Target, a Bacillota nucleotidyl transferase of the AbiEii/AbiGii toxin family (possibly a single domain of it): MKVQSIERTLADKIFAICDYYLQDNITRHSRHLYDIYKLLPLVPLDDTFKNLILEVRNIRATSPICPSANPNISISKLLRQIVEKQSYKTDYDTLTIGLLDEKIPYNTAITALLEIIKSNIFE

Starting binder, a nanobody (VHH): QVQLVESGGGLVQPRGSLRLSCAASGFVSEILLMSWYRQAPGKEREMVSTIVFELDSTNYSDSVKGRFTISRDNAKNTVYLHMNSLKPEDTAVYYCNAEALSNEPWGQGTQVTVSS

Predicted structure:
Amino acid sequence: MKVQSIERTLADKIFAICDYYLQDNITRHSRHLYDIYKLLPLVPLDDTFKNLILEVRNIRATSPICPSANPNISISKLLRQIVEKQSYKTDYDTLTIGLLDEKIPYNTAITALLEIIKSNIFE
Amino acid sequence: QVQLVESGGGLVQPRGSLRLSCAASGFVSEILLMSWYRQAPGKEREMVSTIVFELDSTNYSDSVKGRFTISRDNAKNTVYLHMNSLKPEDTAVYYCNAEALSNEPWGQGTQVTVSS
């Protein structure tokens, strides 16, 4: 069995938090924010990653449970909304933080989303 | 850590305007976003508006869209809430909140009363 790359894992988690946001299915899924925070420093946000994003989007677009893969959906817009509305904060502060060995606060984890948005890698 | 001081509340007639200010001090470079909340008597505190510093993006609750504007003066580390076309339903204590890396402070609140 082939181990999924850290780049693919990061891309999949970014689509996943957007899917859960679109479906209003936040509970127990805010750990993805912590995972994105931990993975982001390991992944160059370059043209290679941008091409991988396109591949991941094409694969996910065949699934009805992956609405964020729809080409008419802007991932950047969804990430902005998640930050602006603090959609994952309560779940993170009440459930996720207690599961972490390293207690990374929500505001620290969310800085990874800000970096992704500013990079324009999903545009 | 970050501290917040609010000002600008008061008594105003319907269709009037007010500007609330929230001045931030301390480690202000840690601030990711600032928000205005309000709490009317007997109701839960609700979000009114948010500004995300690095993105210069804003969000508004449906009840205030088109009437309220959130803005930021970076030089003064201050966020404003410009409230126009005020209604009796806007009567509440308004709170400023910041989400910063080291803390999540609240202001003390400022009363806005819209009376006929």

The site is largely helical. The binder's CDR1 meets the target's Q86, N107 and T111, CDR2 meets V83, E84, L114, I117 and K118, and CDR3 meets Q86, K89 and N107. Numbering is sequential along each chain and follows no antibody scheme.

All structures are computed, and each statement about binding is a prediction from a modeled interface, not a measurement. Each mutant is made from, and compared with, the best design so far, called the working design. Mutated residues belong to the binder, and their contact partners to the target.

## Mutant 1: L33M and E54Y

L33 in CDR1 rests against the target's Q86, and E54 in CDR2 forms a salt bridge with K118. The pair of mutations is predicted to destabilize the complex greatly, and neither is kept. No reliable pose emerges. Tyrosine cannot replace the charge pairing, but L33M may also contribute.

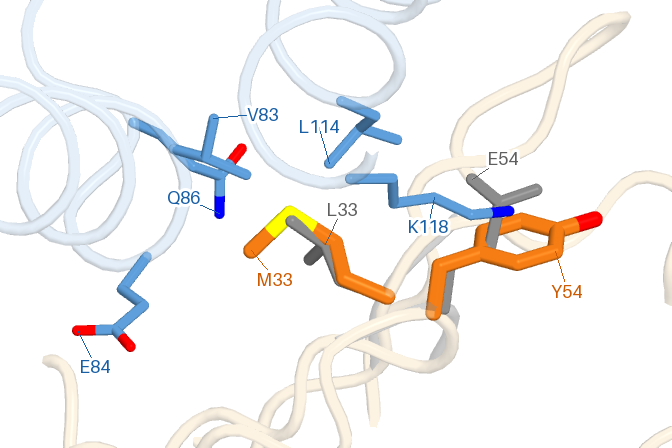
E54Y and L33M overlaid on the earlier pose, with old side chains gray, new ones orange and target residues, including Q86 and K118, blue. The close-ups each come from a single predicted structure, whose polar contacts are dashed; the text follows the consensus of the predictions, so the two can differ.

## Mutant 2: E30S

E30 in CDR1 has no stable contact with the target. Computed binding goes up, and E30S enters the working design. S30 finds no partner either, although the binder's N59 now reaches K85. Any benefit is probably indirect.

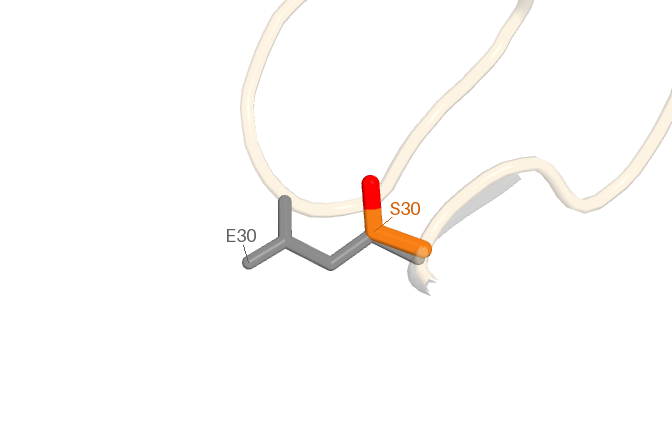
E30S, with no target residue near enough to draw.

## Mutant 3: S57G and E104G

S57 in CDR2 hydrogen-bonds to E84. E104 in CDR3 pairs with K89 and hydrogen-bonds to N107, while lying near the like-charged D93. Computed binding falls steeply, and the mutant is dropped. Its placement on the target is uncertain. The glycines remove polar side chains and add flexibility in separate loops, and either could be responsible.

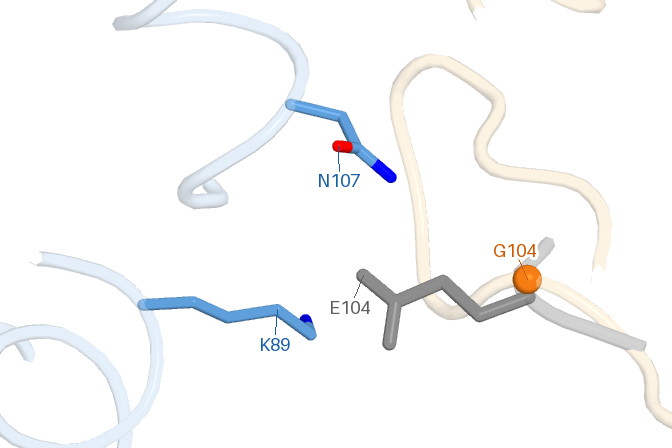
E104G overlaid on the earlier pose, beside the target's K89 and N107.

## Mutant 4: S57G and A100G

Here the removal of the S57 hydroxyl, which bonds to E84, accompanies a mutation at A100 in CDR3, whose backbone hydrogen-bonds to N107. A large destabilization is predicted, so both are discarded. Again the pose is unresolved. Glycine could retain the backbone bond but may loosen the loop. S57G is a suspect shared with mutant 3, though it is not tested alone.

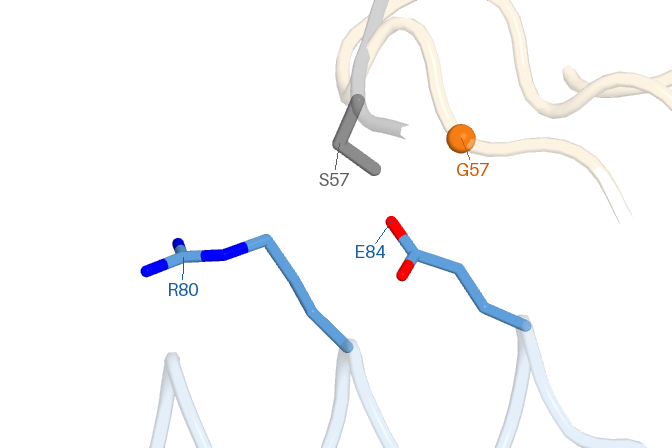
S57G near the target's R80 and E84.

## Mutant 5: L32V

L32 in CDR1 packs against N107 and T111. Shortening it sends computed binding sharply down, and leucine stays. V32 only grazes N107, I110 and L114, and the binder's N59 loses K85. Valine probably lacks the reach to fill the space against this helix.

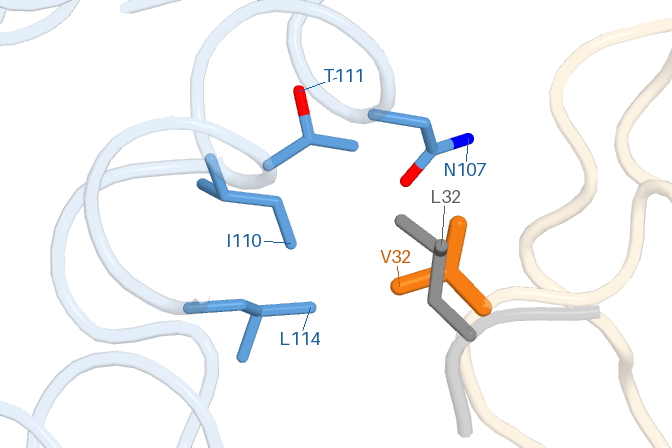
L32V facing the target's N107, I110, T111 and L114.

## Mutant 6: T50Q and L101M

T50 in CDR2 lies against E84 and hydrogen-bonds to its backbone, while L101 in CDR3 brushes N107, T108 and T111. These mutations are predicted to destabilize the complex severely and are not retained. The binder adopts a different pose, with Q50 against P105 and bonded to T108, and M101 against E115 and K118. Glutamine may be too long for the original backbone bond, but the two effects cannot be separated.

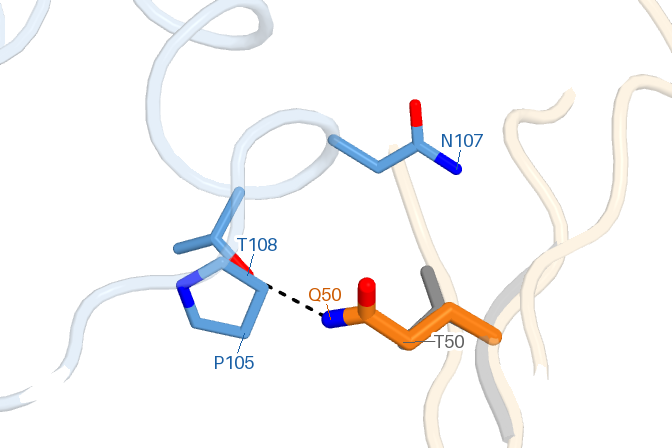
T50Q with the target's P105, N107 and T108, the earlier binder overlaid on the new pose.

## Mutant 7: V28T

V28 in CDR1 makes no lasting target contact. Computed binding drops markedly, and valine is kept. T28 also lacks a partner, while the binder's T50 and E99 lose their packing against E84 and K89, respectively. A polar group might disturb the shape of CDR1, but local contacts do not explain the result.

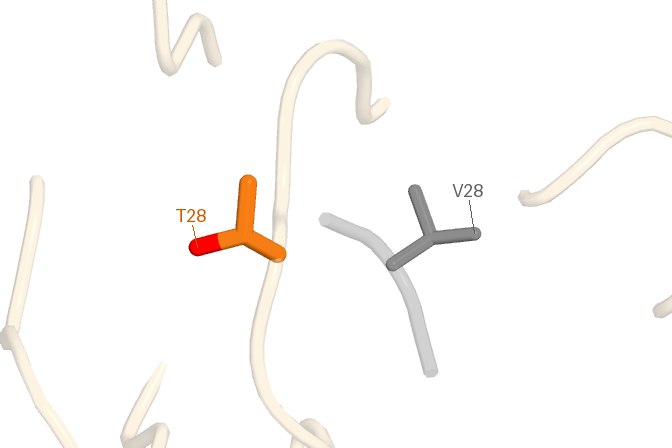
V28T, the earlier binder overlaid on the new pose, with no target residue close enough to show.

## Mutant 8: N59Y

N59 in CDR2 sits against E84 and K85. Tyrosine is predicted to stabilize the complex and joins the working design. The partners are unchanged, but an aromatic ring probably covers more of the aliphatic stems of these charged side chains.

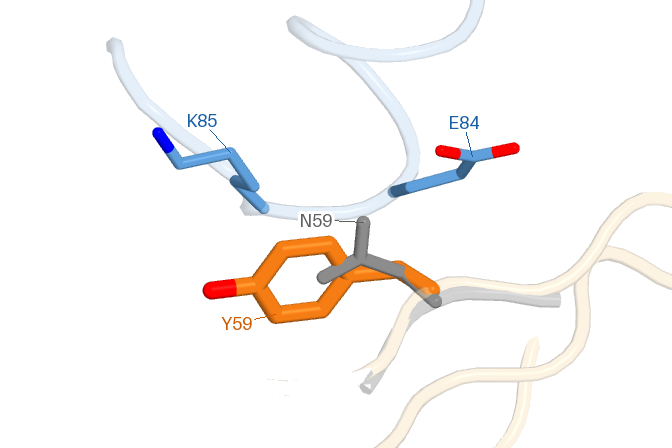
N59Y against the target's E84 and K85.

## Mutant 9: S35F and Y59R

S35 in CDR1 lightly touches Q86, and Y59 covers E84 and K85. Computed binding goes far down, leaving the working design as it was. No dependable pose is found. Phenylalanine may crowd Q86, or arginine may be repelled by K85 despite the neighboring E84.

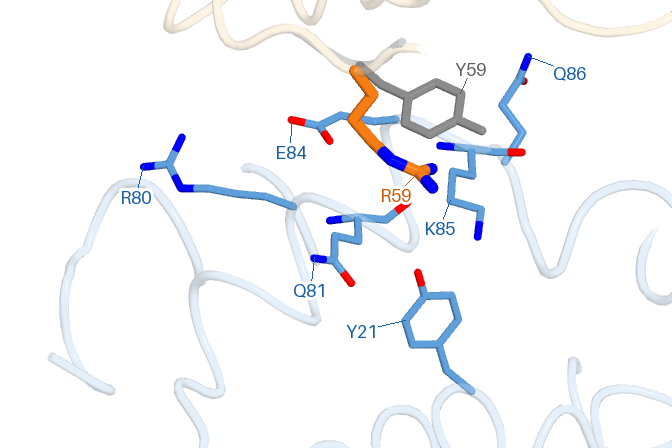
Y59R overlaid on the earlier pose, near target residues including E84, K85 and Q86.

## Mutant 10: T50S and E99L

T50 packs against E84 and bonds to its backbone. E99 in CDR3 contacts Q86, forms a salt bridge with K89 and hydrogen-bonds to N107. Computed binding rises, and both mutations are carried forward.

S50 retains the backbone bond without the packing, and L99 settles against Y106 and N107. Elsewhere, the binder's E54 gains packing against K118, and its Y37 loses a hydrogen bond to Q86. Nonpolar contact with Y106 may outweigh the lost salt bridge, especially as the binder's E104 still pairs with K89, but neither mutation can be credited alone.

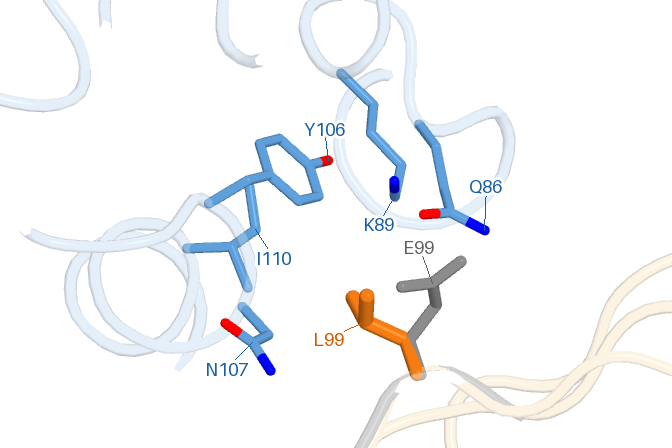
E99L among the target's Q86, K89, Y106, N107 and I110.

## Mutant 11: T58K

T58 in CDR2 makes only glancing contact with E84. Computed binding is essentially unchanged, and threonine remains. K58 is equally peripheral and forms no salt bridge, although the binder's S57 gains packing against E84. A nearby opposite charge apparently adds little without a direct pairing.

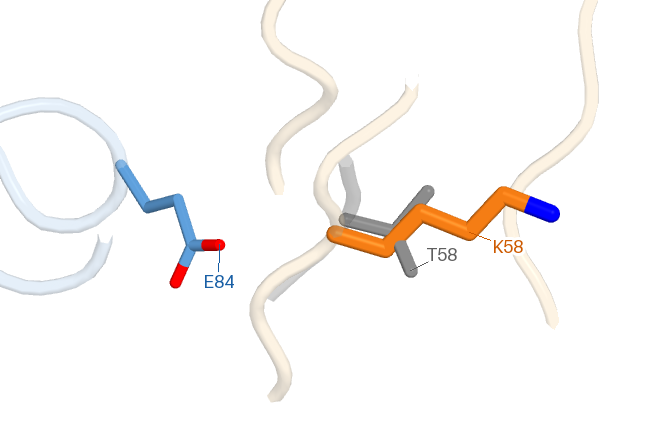
T58K beside the target's E84.

## Mutant 12: L55I

L55 in CDR2 occupies a hydrophobic patch formed by L114 and I117. The mutation is predicted to leave stability about the same and is not adopted. I55 keeps I117 and trades L114 for R80 and K118, while the binder's S57 packs against E84. The alternative contacts seem roughly equivalent.

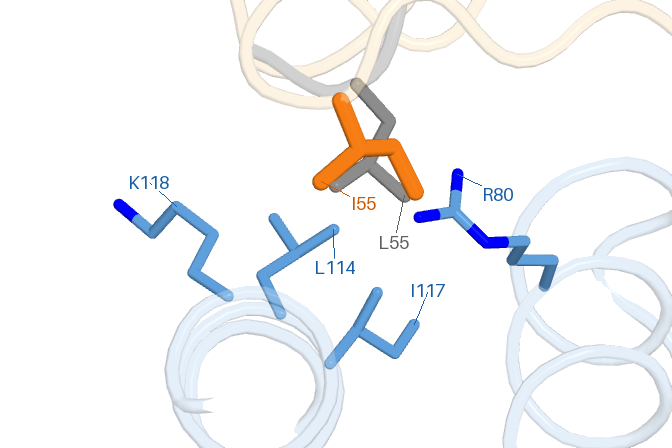
L55I with the target's R80, L114, I117 and K118.

## Mutant 13: S50Y and L99N

S50 bonds to the E84 backbone, and L99 lies against Y106 and N107. The mutant is predicted to destabilize the complex strongly and is set aside. It has no well-defined pose. Tyrosine may be too bulky at position 50, and asparagine offers neither leucine's nonpolar surface nor the earlier glutamate's charge. Either could explain the loss.

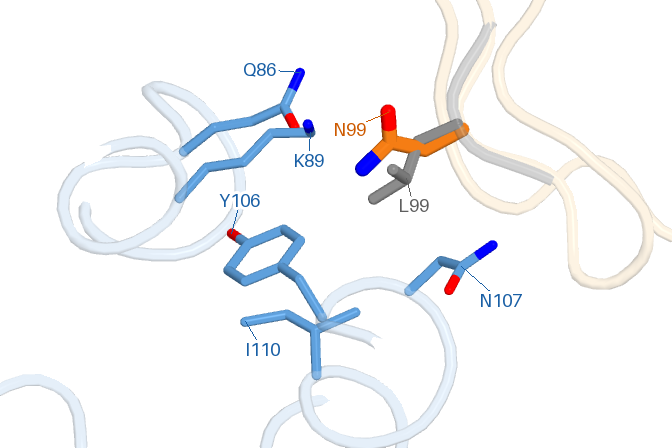
L99N overlaid on the earlier pose, near target residues including Y106 and N107.

## Mutant 14: L33E

L33 packs against Q86 in the target's loop. With glutamate, computed binding declines steeply, so leucine is retained. The binder shifts to another pose, where E33 hydrogen-bonds to T108 and contacts T111. Burying a charge at the original location is probably too costly.

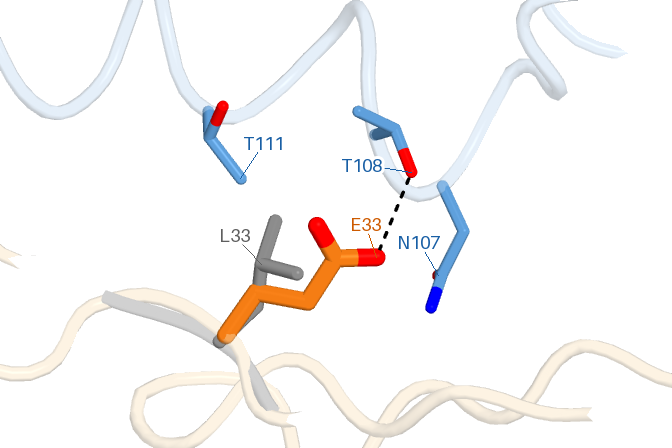
L33E with the target's N107, T108 and T111, the earlier binder overlaid on the new pose.

## Mutant 15: S57T

S57 donates a hydrogen bond to E84. Computed binding holds about level, and serine stays. T57 makes the same bond, suggesting that the hydroxyl does the work and the extra methyl matters little.

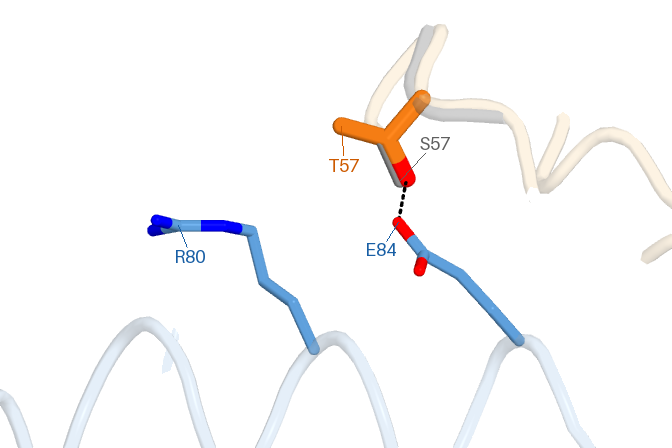
S57T next to the target's R80 and E84.

## Mutant 16: L55V

Valine shortens the side chain that rests on L114 and I117. No appreciable change in stability is predicted, and the working design keeps leucine. V55 contacts I117 and K118, and the binder's S57 reaches R80. As with isoleucine, the patch appears to accept a differently shaped aliphatic residue.

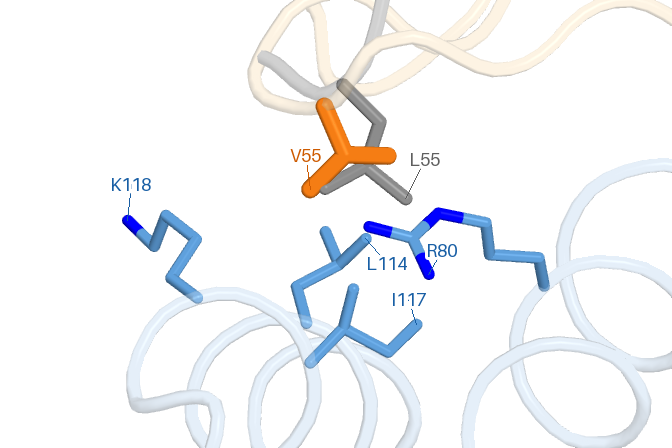
L55V near the target's R80, L114, I117 and K118.

## Mutant 17: S35R and Y59R

Arginines replace S35, at the edge of Q86, and Y59, over E84 and K85. Computed binding goes down by a wide margin, and neither is kept. The model cannot place the binder with confidence. As in mutant 9, enlargement at position 35 coincides with loss of the ring at 59, so crowding, lost packing and repulsion by K85 all remain possible.

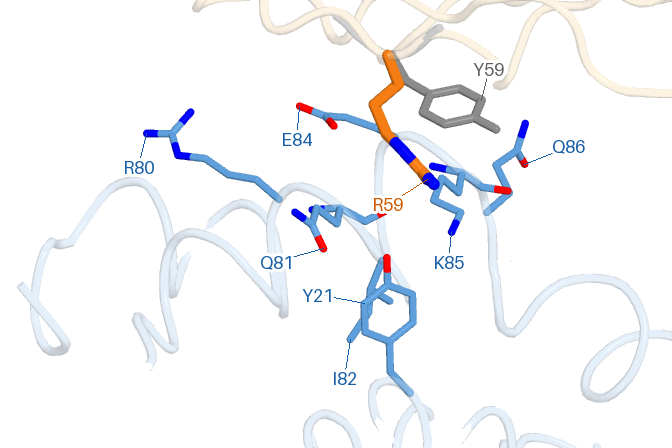
Y59R overlaid on the earlier pose, among target residues including R80, E84, K85 and Q86.

## Mutant 18: L101F

L101 skims N107, T108 and T111. Phenylalanine is predicted to destabilize the complex and is not taken up. F101 packs against T111 and hydrogen-bonds to N107 through its backbone. These added contacts do not account for the decline, although accommodating the ring might strain CDR3.

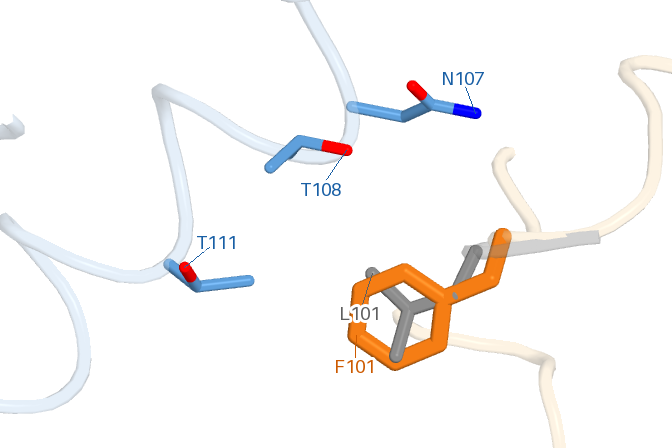
L101F beside the target's N107, T108 and T111.

## Final design and target preferences

The best design is mutant 10, which carries E30S, T50S, N59Y and E99L. Its modeled interface is confident, and its computed binding is far above that of the starting nanobody.

Final sequence: QVQLVESGGGLVQPRGSLRLSCAASGFVSSILLMSWYRQAPGKEREMVSSIVFELDSTYYSDSVKGRFTISRDNAKNTVYLHMNSLKPEDTAVYYCNALALSNEPWGQGTQVTVSS

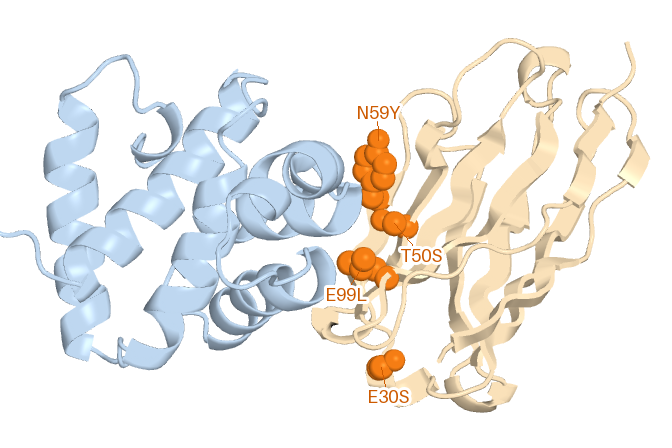
The final complex, with the target pale blue, the binder pale orange and side chains that differ from the start as orange spheres.

Around the target's V83, E84 and K85, the predictions favor small hydroxyl residues at binder positions 50 and 57 and an aromatic ring at 59, with the binder's V52 and framework M47 adding packing. They favor leucine at 32 against T111 and at 33 against Q86. Leucine at 99, favored together with S50, covers Y106 and N107, while position 55 accepts leucine, isoleucine or valine against I117. The binder's E54 and E104 pair with K118 and K89, and its A100 backbone bonds to N107, although these roles are not tested singly. Away from the interface, serine is preferred to glutamate at 30.

The predictions disfavor valine at 32, glutamate at 33, phenylalanine at 101 and threonine at 28. Larger residues at 35 or 50, arginine at 59, asparagine at 99 and glycines at 57, 100 or 104 also warrant caution, but that evidence comes only from double mutants.